The target is TonB from Lishizhenia, possibly a single domain of the protein. The binding site lies mainly across its β-strands and the neighbouring loops.

Target sequence: MKFTKFCLALSLCLMVFGIQAQENPEVPTTTPDEVATFVGGQKAMMTYLIDHVRYPDSAKQEGISGKVYLRFVVEKDGSISSVEVLKGVNELLDAQAKKAIEEMPAWTPAVADGLKVRSYVTLPINFELAK

The binder is a 120-residue nanobody, which starts as: QVQLQESGGGSVQAGGSLRLSCVASGSVSDILATDWYRQAPGKQRELVAGIYATGKINYGDFVKGRFTISRDNAKNTVYLQMDSLKPEDTAVYYCAALSSENLLPSGYYWGHGTQVTVSS

Co-folded model of the target and the binder:
């Protein structure tokens, strides 16, 4: 391995791995200067959710409804990570909501101090029975 | 609206302990998550610990078992027990509550912060 050959600098190669541990990972912000947005804006996001959130038939038949609140990270490259349910309805609806968020296309990332930053986004997914 | 009142900050020597409290009032049933953040001078604000309405707990990587978040629902209070404190833990600590009332573009209510100072 070429970096092993640098390691009579060997401690340096090992320190390179240790140096990686010295960096403090950037924490997603909750107060960016410009928020992360779904590409195409609110209307495009609602279209995506309508097309990708499935209301399970068993939940409809049992009258199970409500809002699933999810939080996720929009990364600096716009990718979605760390999707979590903050407050749910039940296992079945929560799983459907989580899947829809995880499968989202990349977002426009948040900006703070002129730089792209990781940010939290929280969304409700509303499972509403037809009237 | 949610209002947050922090307490328990102060000065301690390295190796010491502090317990922070965050009392929530107002629309407390709308709270989805209560978090502790910290900000040291010249650094970005960072998550210390959080607790979701589901009861799930998350810690920042730097915590490494030194801090414990807990909740007393009867008192609408979230605690941060900080043990084995180090000088790098010196920061203003903020309580923040994510509310379903105000999700976009900002869903958080913030306390005014409490100073924690750890001397060597």
């Amino acid at each position: 391995m070429k970096f092993t050959k640098f390691c009579l600098a060997l401690s340096l190669c090992l320190m390179v791995f240790g140096i990686q541990a010295q960096e403090n990972p950037e924490v997603p912000t909750t107060t960016p200067d410009e928020v992360a947005t779904f590409v195409g804006g609110q209307k495009a996001m609602m279209t995506y959710l309508i097309d990708h959130v499935r209301y399970p038939d068993s939940a409809k038949q049992e009258g199970i409804s409500g809002k699933v609140y999810l939080r996720f990270v929009v990364e600096k490259d716009g990718s979605i990570s760390s999707v979590e349910v903050l407050k749910g309805v039940n296992e079945l609806l929560d799983a459907q909501a989580k899947k829809a968020i995880e499968e989202m296309p990349a977002w426009t990332p948040a900006v703070a101090d002129g730089l792209k930053v990781r940010s939290y986004v929280t969304l409700p997914i509303n499972f509403e029975l037809a009237k | 609206q949610v209002q947050l009142q922090e307490s328990g900050g102060g000065s301690v020597q390295a190796g010491g302990s502090l317990r922070l409290s965050c009392v929530a009032s107002g629309s407390v049933s709308d709270i989805l998550a209560t978090d502790w953040y910290r900000q040291a001078p010249g650094k970005q604000r960072e998550l210390v610990a959080g607790i979701y309405a589901t009861g799930k707990i998350n810690y920042g990587d730097f915590v490494k078992g030194r801090f414990t978040i807990s909740r007393d629902n009867a008192k609408n209070t979230v605690y941060l027990q900080m043990d084995s404190l180090k000088p790098e833990d010196t920061a203003v600590y903020y309580c923040a509550a994510l509310s379903s009332e105000n999700l976009l573009p900002s869903g958080y209510y913030w306390g005014h912060g409490t100073q924690v100072t750890v001397s060597s």

Numbering is sequential along each chain, not by an antibody scheme. All structures and binding effects here are computed, not measured. Each mutant is built from and compared with the parent, the best design so far.

## Mutant 1: two CDR3 positions

Problem: Can the L98→N, S100→I mutant out-bind the parent?

Solution: No, it is predicted to tie, so the parent stays. Binder N98 keeps leucine's packing on target T122 and adds a hydrogen bond, while I100 rests on target Y69 as serine does. Elsewhere, binder A33 and P105 gain packing, but Y52 loses its hydrogen bond to target R71. These changes may cancel.

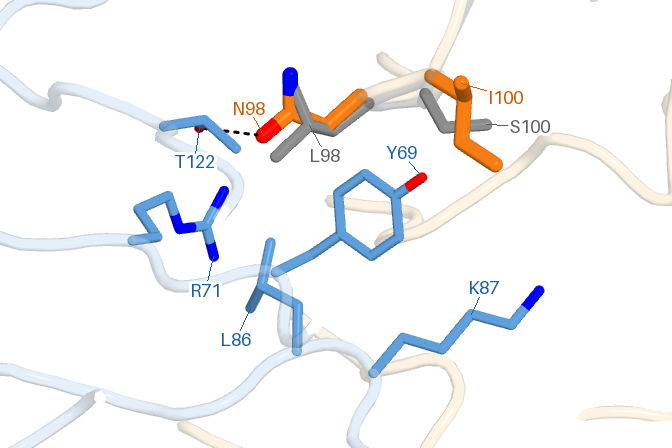
L98→N and S100→I near target Y69 and T122, with old side chains gray, new ones orange and target residues blue. Each close-up shows one of several predicted models, with close polar atoms joined by dashes; the text counts only contacts that most of the models share.

## Mutant 2: position 108

Problem: Does Y108→W give better affinity than the parent has?

Solution: No, predicted affinity is far poorer. In CDR3, Y108 packs against target T30 and hydrogen-bonds to R71. Tryptophan is bulkier and lacks the hydroxyl, which may explain why no reliable binding pose emerges.

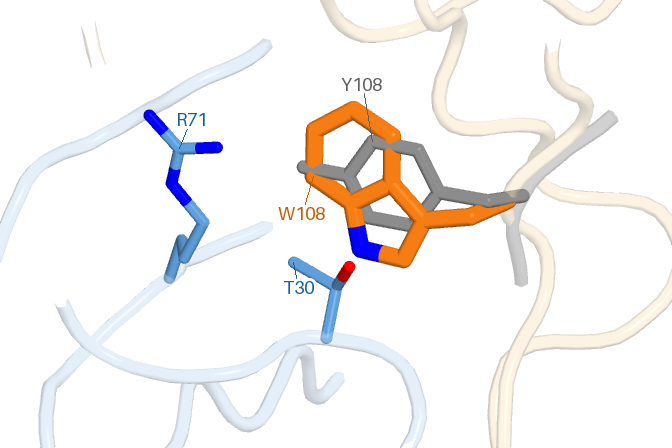
Y108→W with target T30 and R71.

## Mutant 3: positions 35 and 108

Problem: Say whether D35→G with Y108→W hurts or helps binding.

Solution: It hurts badly in the prediction, leaving the pose uncertain. Glycine removes a CDR1 carboxylate that only grazes target R71. Since Y108→W is so damaging alone, we learn little about D35.

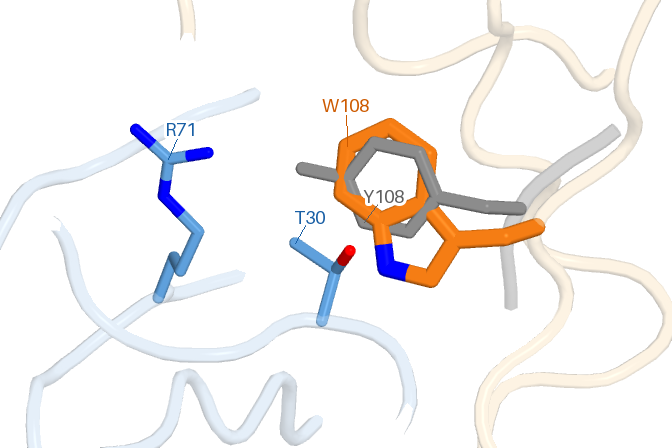
Y108→W beside target T30 and R71.

## Mutant 4: positions 32 and 54

Problem: Does L32→A with T54→Y help or hurt?

Solution: It hurts predicted binding severely, and no convincing pose forms. CDR1's L32 packs against target Y69, L86 and K87, while CDR2's T54 hydrogen-bonds to L86, backbone to backbone. Alanine may leave a gap, or tyrosine may crowd the backbone pairing.

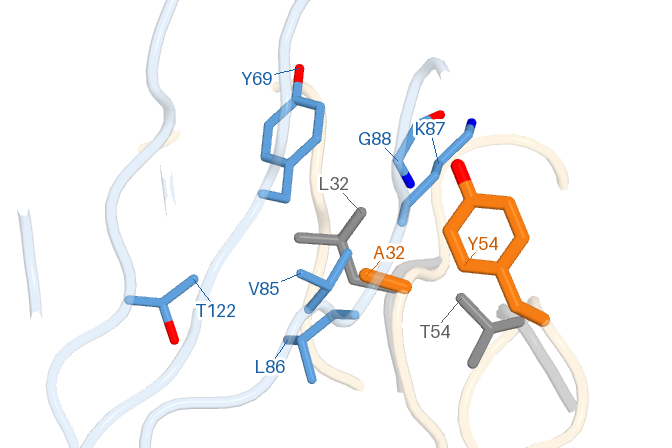
L32→A and T54→Y laid onto the parent's pose, near target Y69, L86 and K87.

## Mutant 5: positions 52 and 103

Problem: True or false: the Y52→K, L103→Y mutant binds less tightly than the parent.

Solution: True, predicted binding is far weaker, with no dependable pose. CDR2's Y52 hydrogen-bonds to target R71 and E84 and packs on E84 and L86. Lysine could suit E84 but repel R71. Meanwhile, tyrosine may fit poorly where CDR3's L103 nestles against target Y69, T122 and P124.

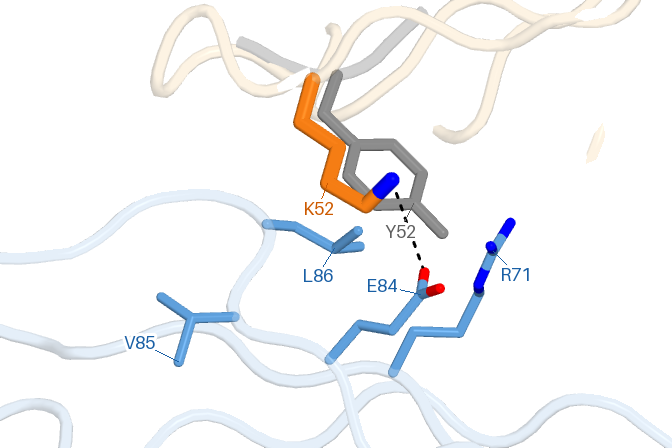
Y52→K with target R71, E84 and L86.

## Mutant 6: positions 104 and 108

Problem: Can the L104→R, Y108→D mutant out-bind the parent?

Solution: No, it is predicted to fall short, and its pose is uncertain. CDR3's L104 has no consistent target contact to lose. Aspartate at 108 might attract target R71, but it probably lacks tyrosine's reach and gives up the ring's packing.

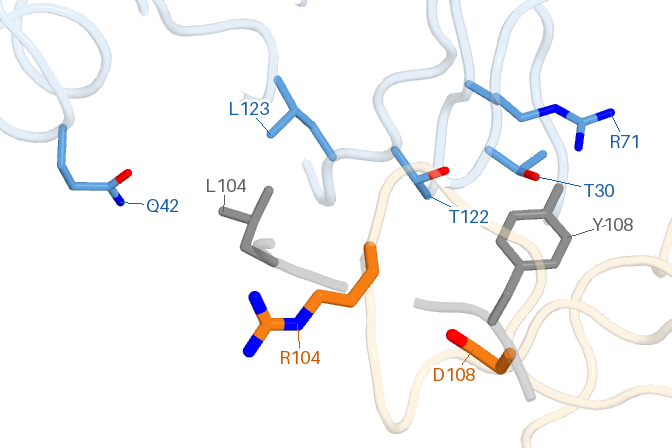
L104→R and Y108→D near target T30, R71 and T122.

## Mutant 7: positions 98 and 100

Problem: Does L98→Q with S100→F improve on the parent's affinity?

Solution: No, computed affinity is much poorer, without a trustworthy pose. These positions meet target T122 and Y69 and tolerate asparagine and isoleucine together. Glutamine and phenylalanine are larger than those, so crowding is a plausible cause.

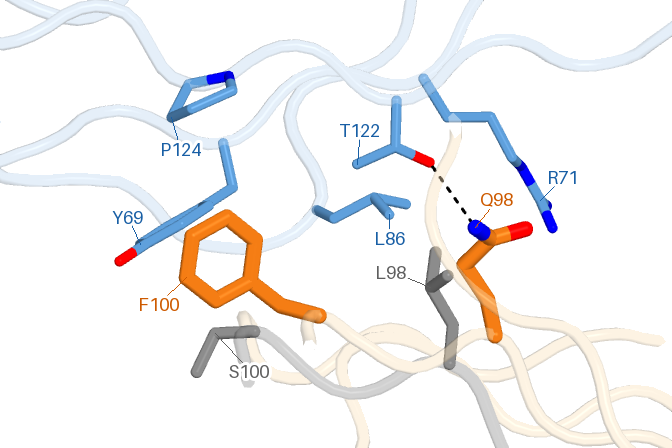
L98→Q and S100→F near target Y69 and T122.

## Mutant 8: positions 32 and 53

Problem: Say whether L32→G with A53→S hurts or helps binding.

Solution: It hurts, with a large predicted loss and no settled pose. Glycine strips away L32's hydrophobic packing. CDR2's A53 pairs with the backbone of target L86 and touches K87, and serine adds a polar group there. Lost leucine packing seems the likelier cause, though it is not isolated.

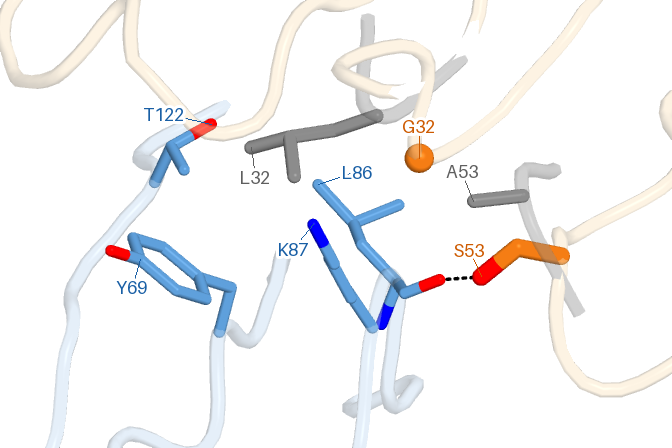
L32→G and A53→S with target Y69, L86 and K87.

## Mutant 9: position 52

Problem: Does Y52→S help or hurt?

Solution: It hurts predicted binding greatly, and the pose becomes unreliable. Serine keeps a hydroxyl but is probably too short to reach target R71 and E84, contacts this parent seems to depend on.

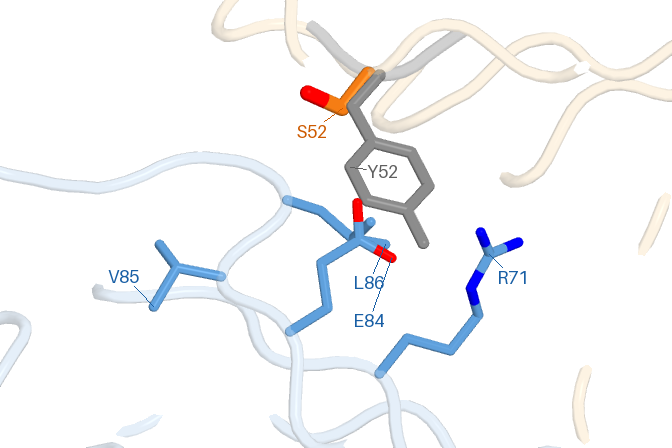
Y52→S with target R71, E84 and L86.

## Mutant 10: positions 35 and 103

Problem: True or false: the D35→L, L103→R mutant binds less tightly than the parent.

Solution: True, it is expected to bind far less tightly, with no clear pose. Leucine removes the negative charge near target R71, and arginine puts a positive one against the uncharged Y69, T122 and P124 patch. Either could be costly.

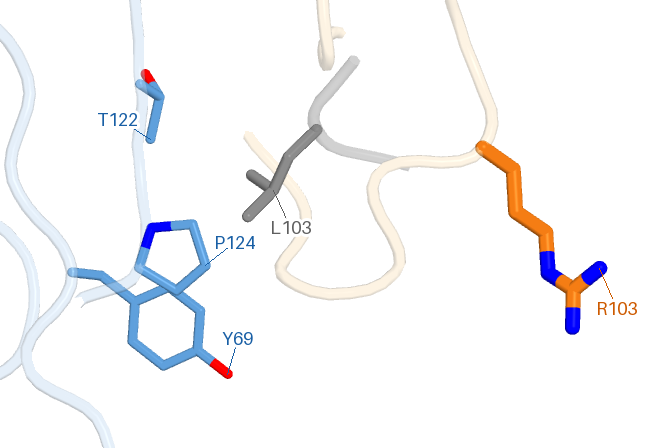
L103→R laid onto the parent's pose, with target Y69, T122 and P124.

## Mutant 11: positions 54 and 103

Problem: Can the T54→L, L103→F mutant out-bind the parent?

Solution: No, it falls far short in the model, which cannot place it reliably. Both replacements add hydrophobic bulk, one beside the backbone of target L86 and one against Y69, T122 and P124. Shape may matter more here than greasiness.

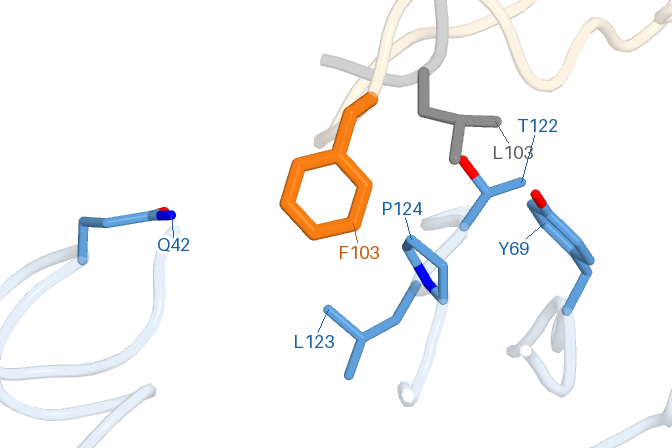
L103→F with target Y69, T122 and P124.

## Mutant 12: position 58

Problem: Does N58→R give better affinity than the parent has?

Solution: Yes, predicted affinity is better, and this mutant becomes the parent. CDR2's N58 has no consistent target contact, whereas arginine reaches close to target R71. Like charges normally repel, so this contact does not explain the gain.

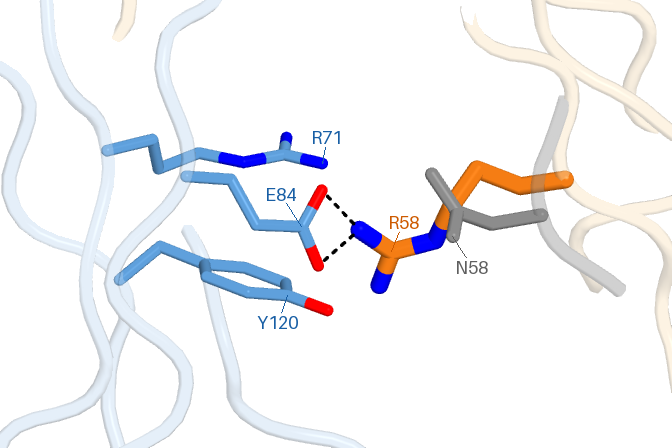
N58→R with target R71, E84 and Y120.

## Mutant 13: positions 54 and 108

Problem: Say whether T54→D with Y108→W hurts or helps binding.

Solution: It hurts heavily in the prediction, with no credible pose. In this parent, T54 packs on target V85 and L86 and keeps its backbone bond, while Y108 only brushes R71. Tryptophan's earlier cost makes the aspartate hard to judge.

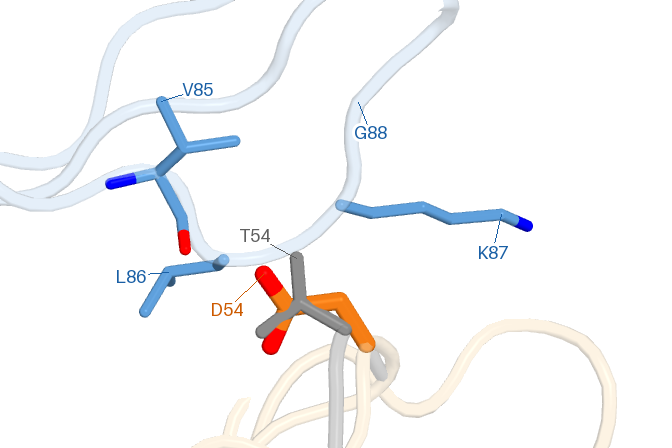
T54→D beside target V85, L86, K87 and G88.

## Mutant 14: positions 52 and 108

Problem: Does Y52→S with Y108→W help or hurt?

Solution: It hurts, and modelled binding is far weaker, with the pose unresolved. Both tyrosines near target R71 are gone, including Y52, which now packs on it as well as hydrogen-bonding. Binder R58 is evidently not enough to compensate.

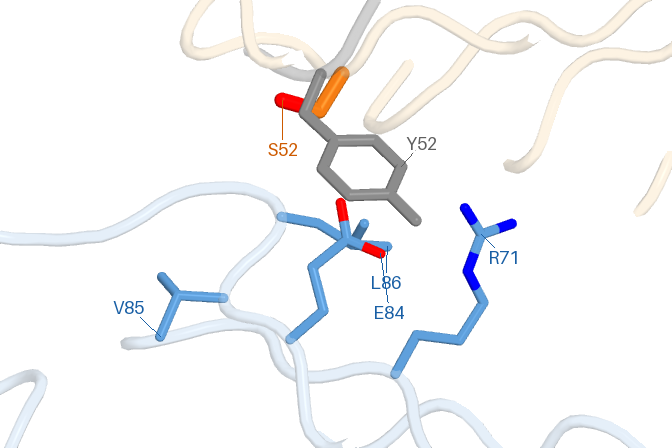
Y52→S near target R71, E84 and L86.

## Mutant 15: positions 52 and 54

Problem: True or false: the Y52→S, T54→D mutant binds less tightly than the parent.

Solution: False, it is predicted to bind more tightly, and it becomes the parent. S52 gives up tyrosine's contacts with target R71 and E84 but still packs on L86. D54 keeps the backbone bond to L86, packs on K87 and hydrogen-bonds to the backbone of G88.

Elsewhere, binder D35 forms a salt bridge with R71, A33 packs on L86 and K56 hydrogen-bonds to the backbone of V85, while S29 loses a hydrogen bond to K87. Removing the ring may let the loops resettle, with D35 taking over at R71. Neither replacement is tested alone on the N58→R parent, so the credit belongs to the pair.

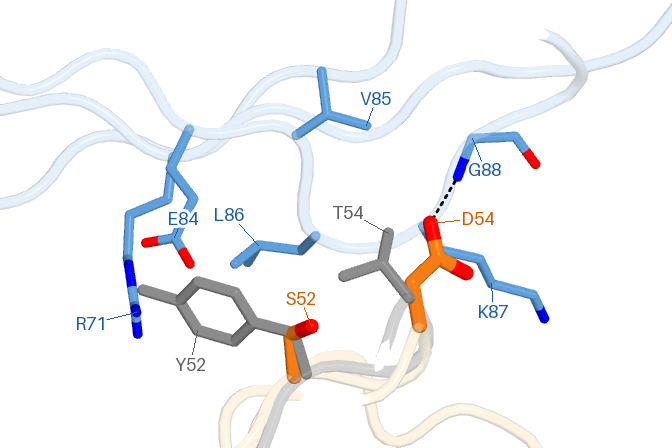
Y52→S and T54→D with target R71, E84 and V85 through G88.

## Mutant 16: positions 29 and 108

Problem: Can the S29→D, Y108→W mutant out-bind the parent?

Solution: No, it is predicted to fall far short. In CDR1, D29 only grazes target K87, as serine does. W108 keeps the packing on target T30 but loses tyrosine's packing on Y120 and hydrogen bond to R71, making it the likelier cause.

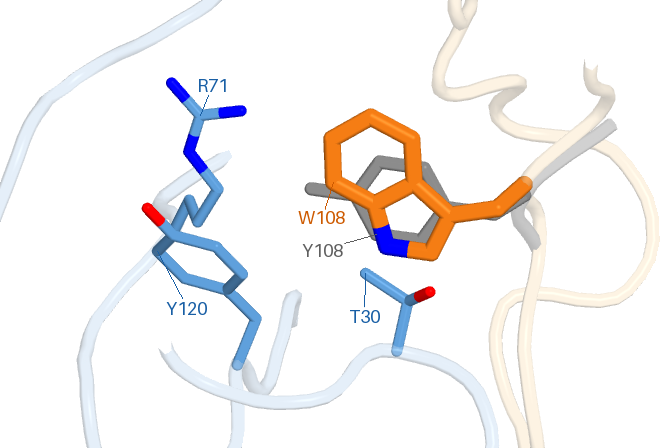
Y108→W with target T30, R71 and Y120.

## What this target wants

The best design is mutant 15, carrying Y52→S, T54→D and N58→R: QVQLQESGGGSVQAGGSLRLSCVASGSVSDILATDWYRQAPGKQRELVAGISADGKIRYGDFVKGRFTISRDNAKNTVYLQMDSLKPEDTAVYYCAALSSENLLPSGYYWGHGTQVTVSS

Its predicted binding is far better than the starting design's, though the modelled interface is only moderately certain.

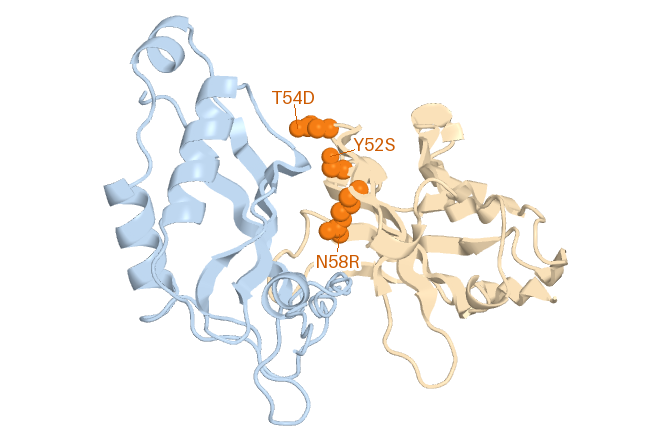
The final complex, with the target pale blue, the binder pale orange and side chains that differ from the start as orange spheres.

The predictions favor a CDR2 whose backbone pairs with target L86 at binder positions 53 and 54. They favor a small serine at 52 together with aspartate at 54 and arginine at 58, which hydrogen-bonds to target Y120 in the final model. Serine at 52 without those partners is a large predicted loss.

Target R71 is best served by the binder's D35 carboxylate and Y108 hydroxyl. Tryptophan at 108 is the clearest thing to avoid, since every mutant carrying it fares far worse.

The predictions also favor leucines at binder positions 32 and 103, on either side of target Y69, with modest side chains at 98 and 100. Avoid shrinking L32, making L103 aromatic or charged, or adding bulk at 54 or an aromatic ring at 100, although these warnings all come from paired replacements.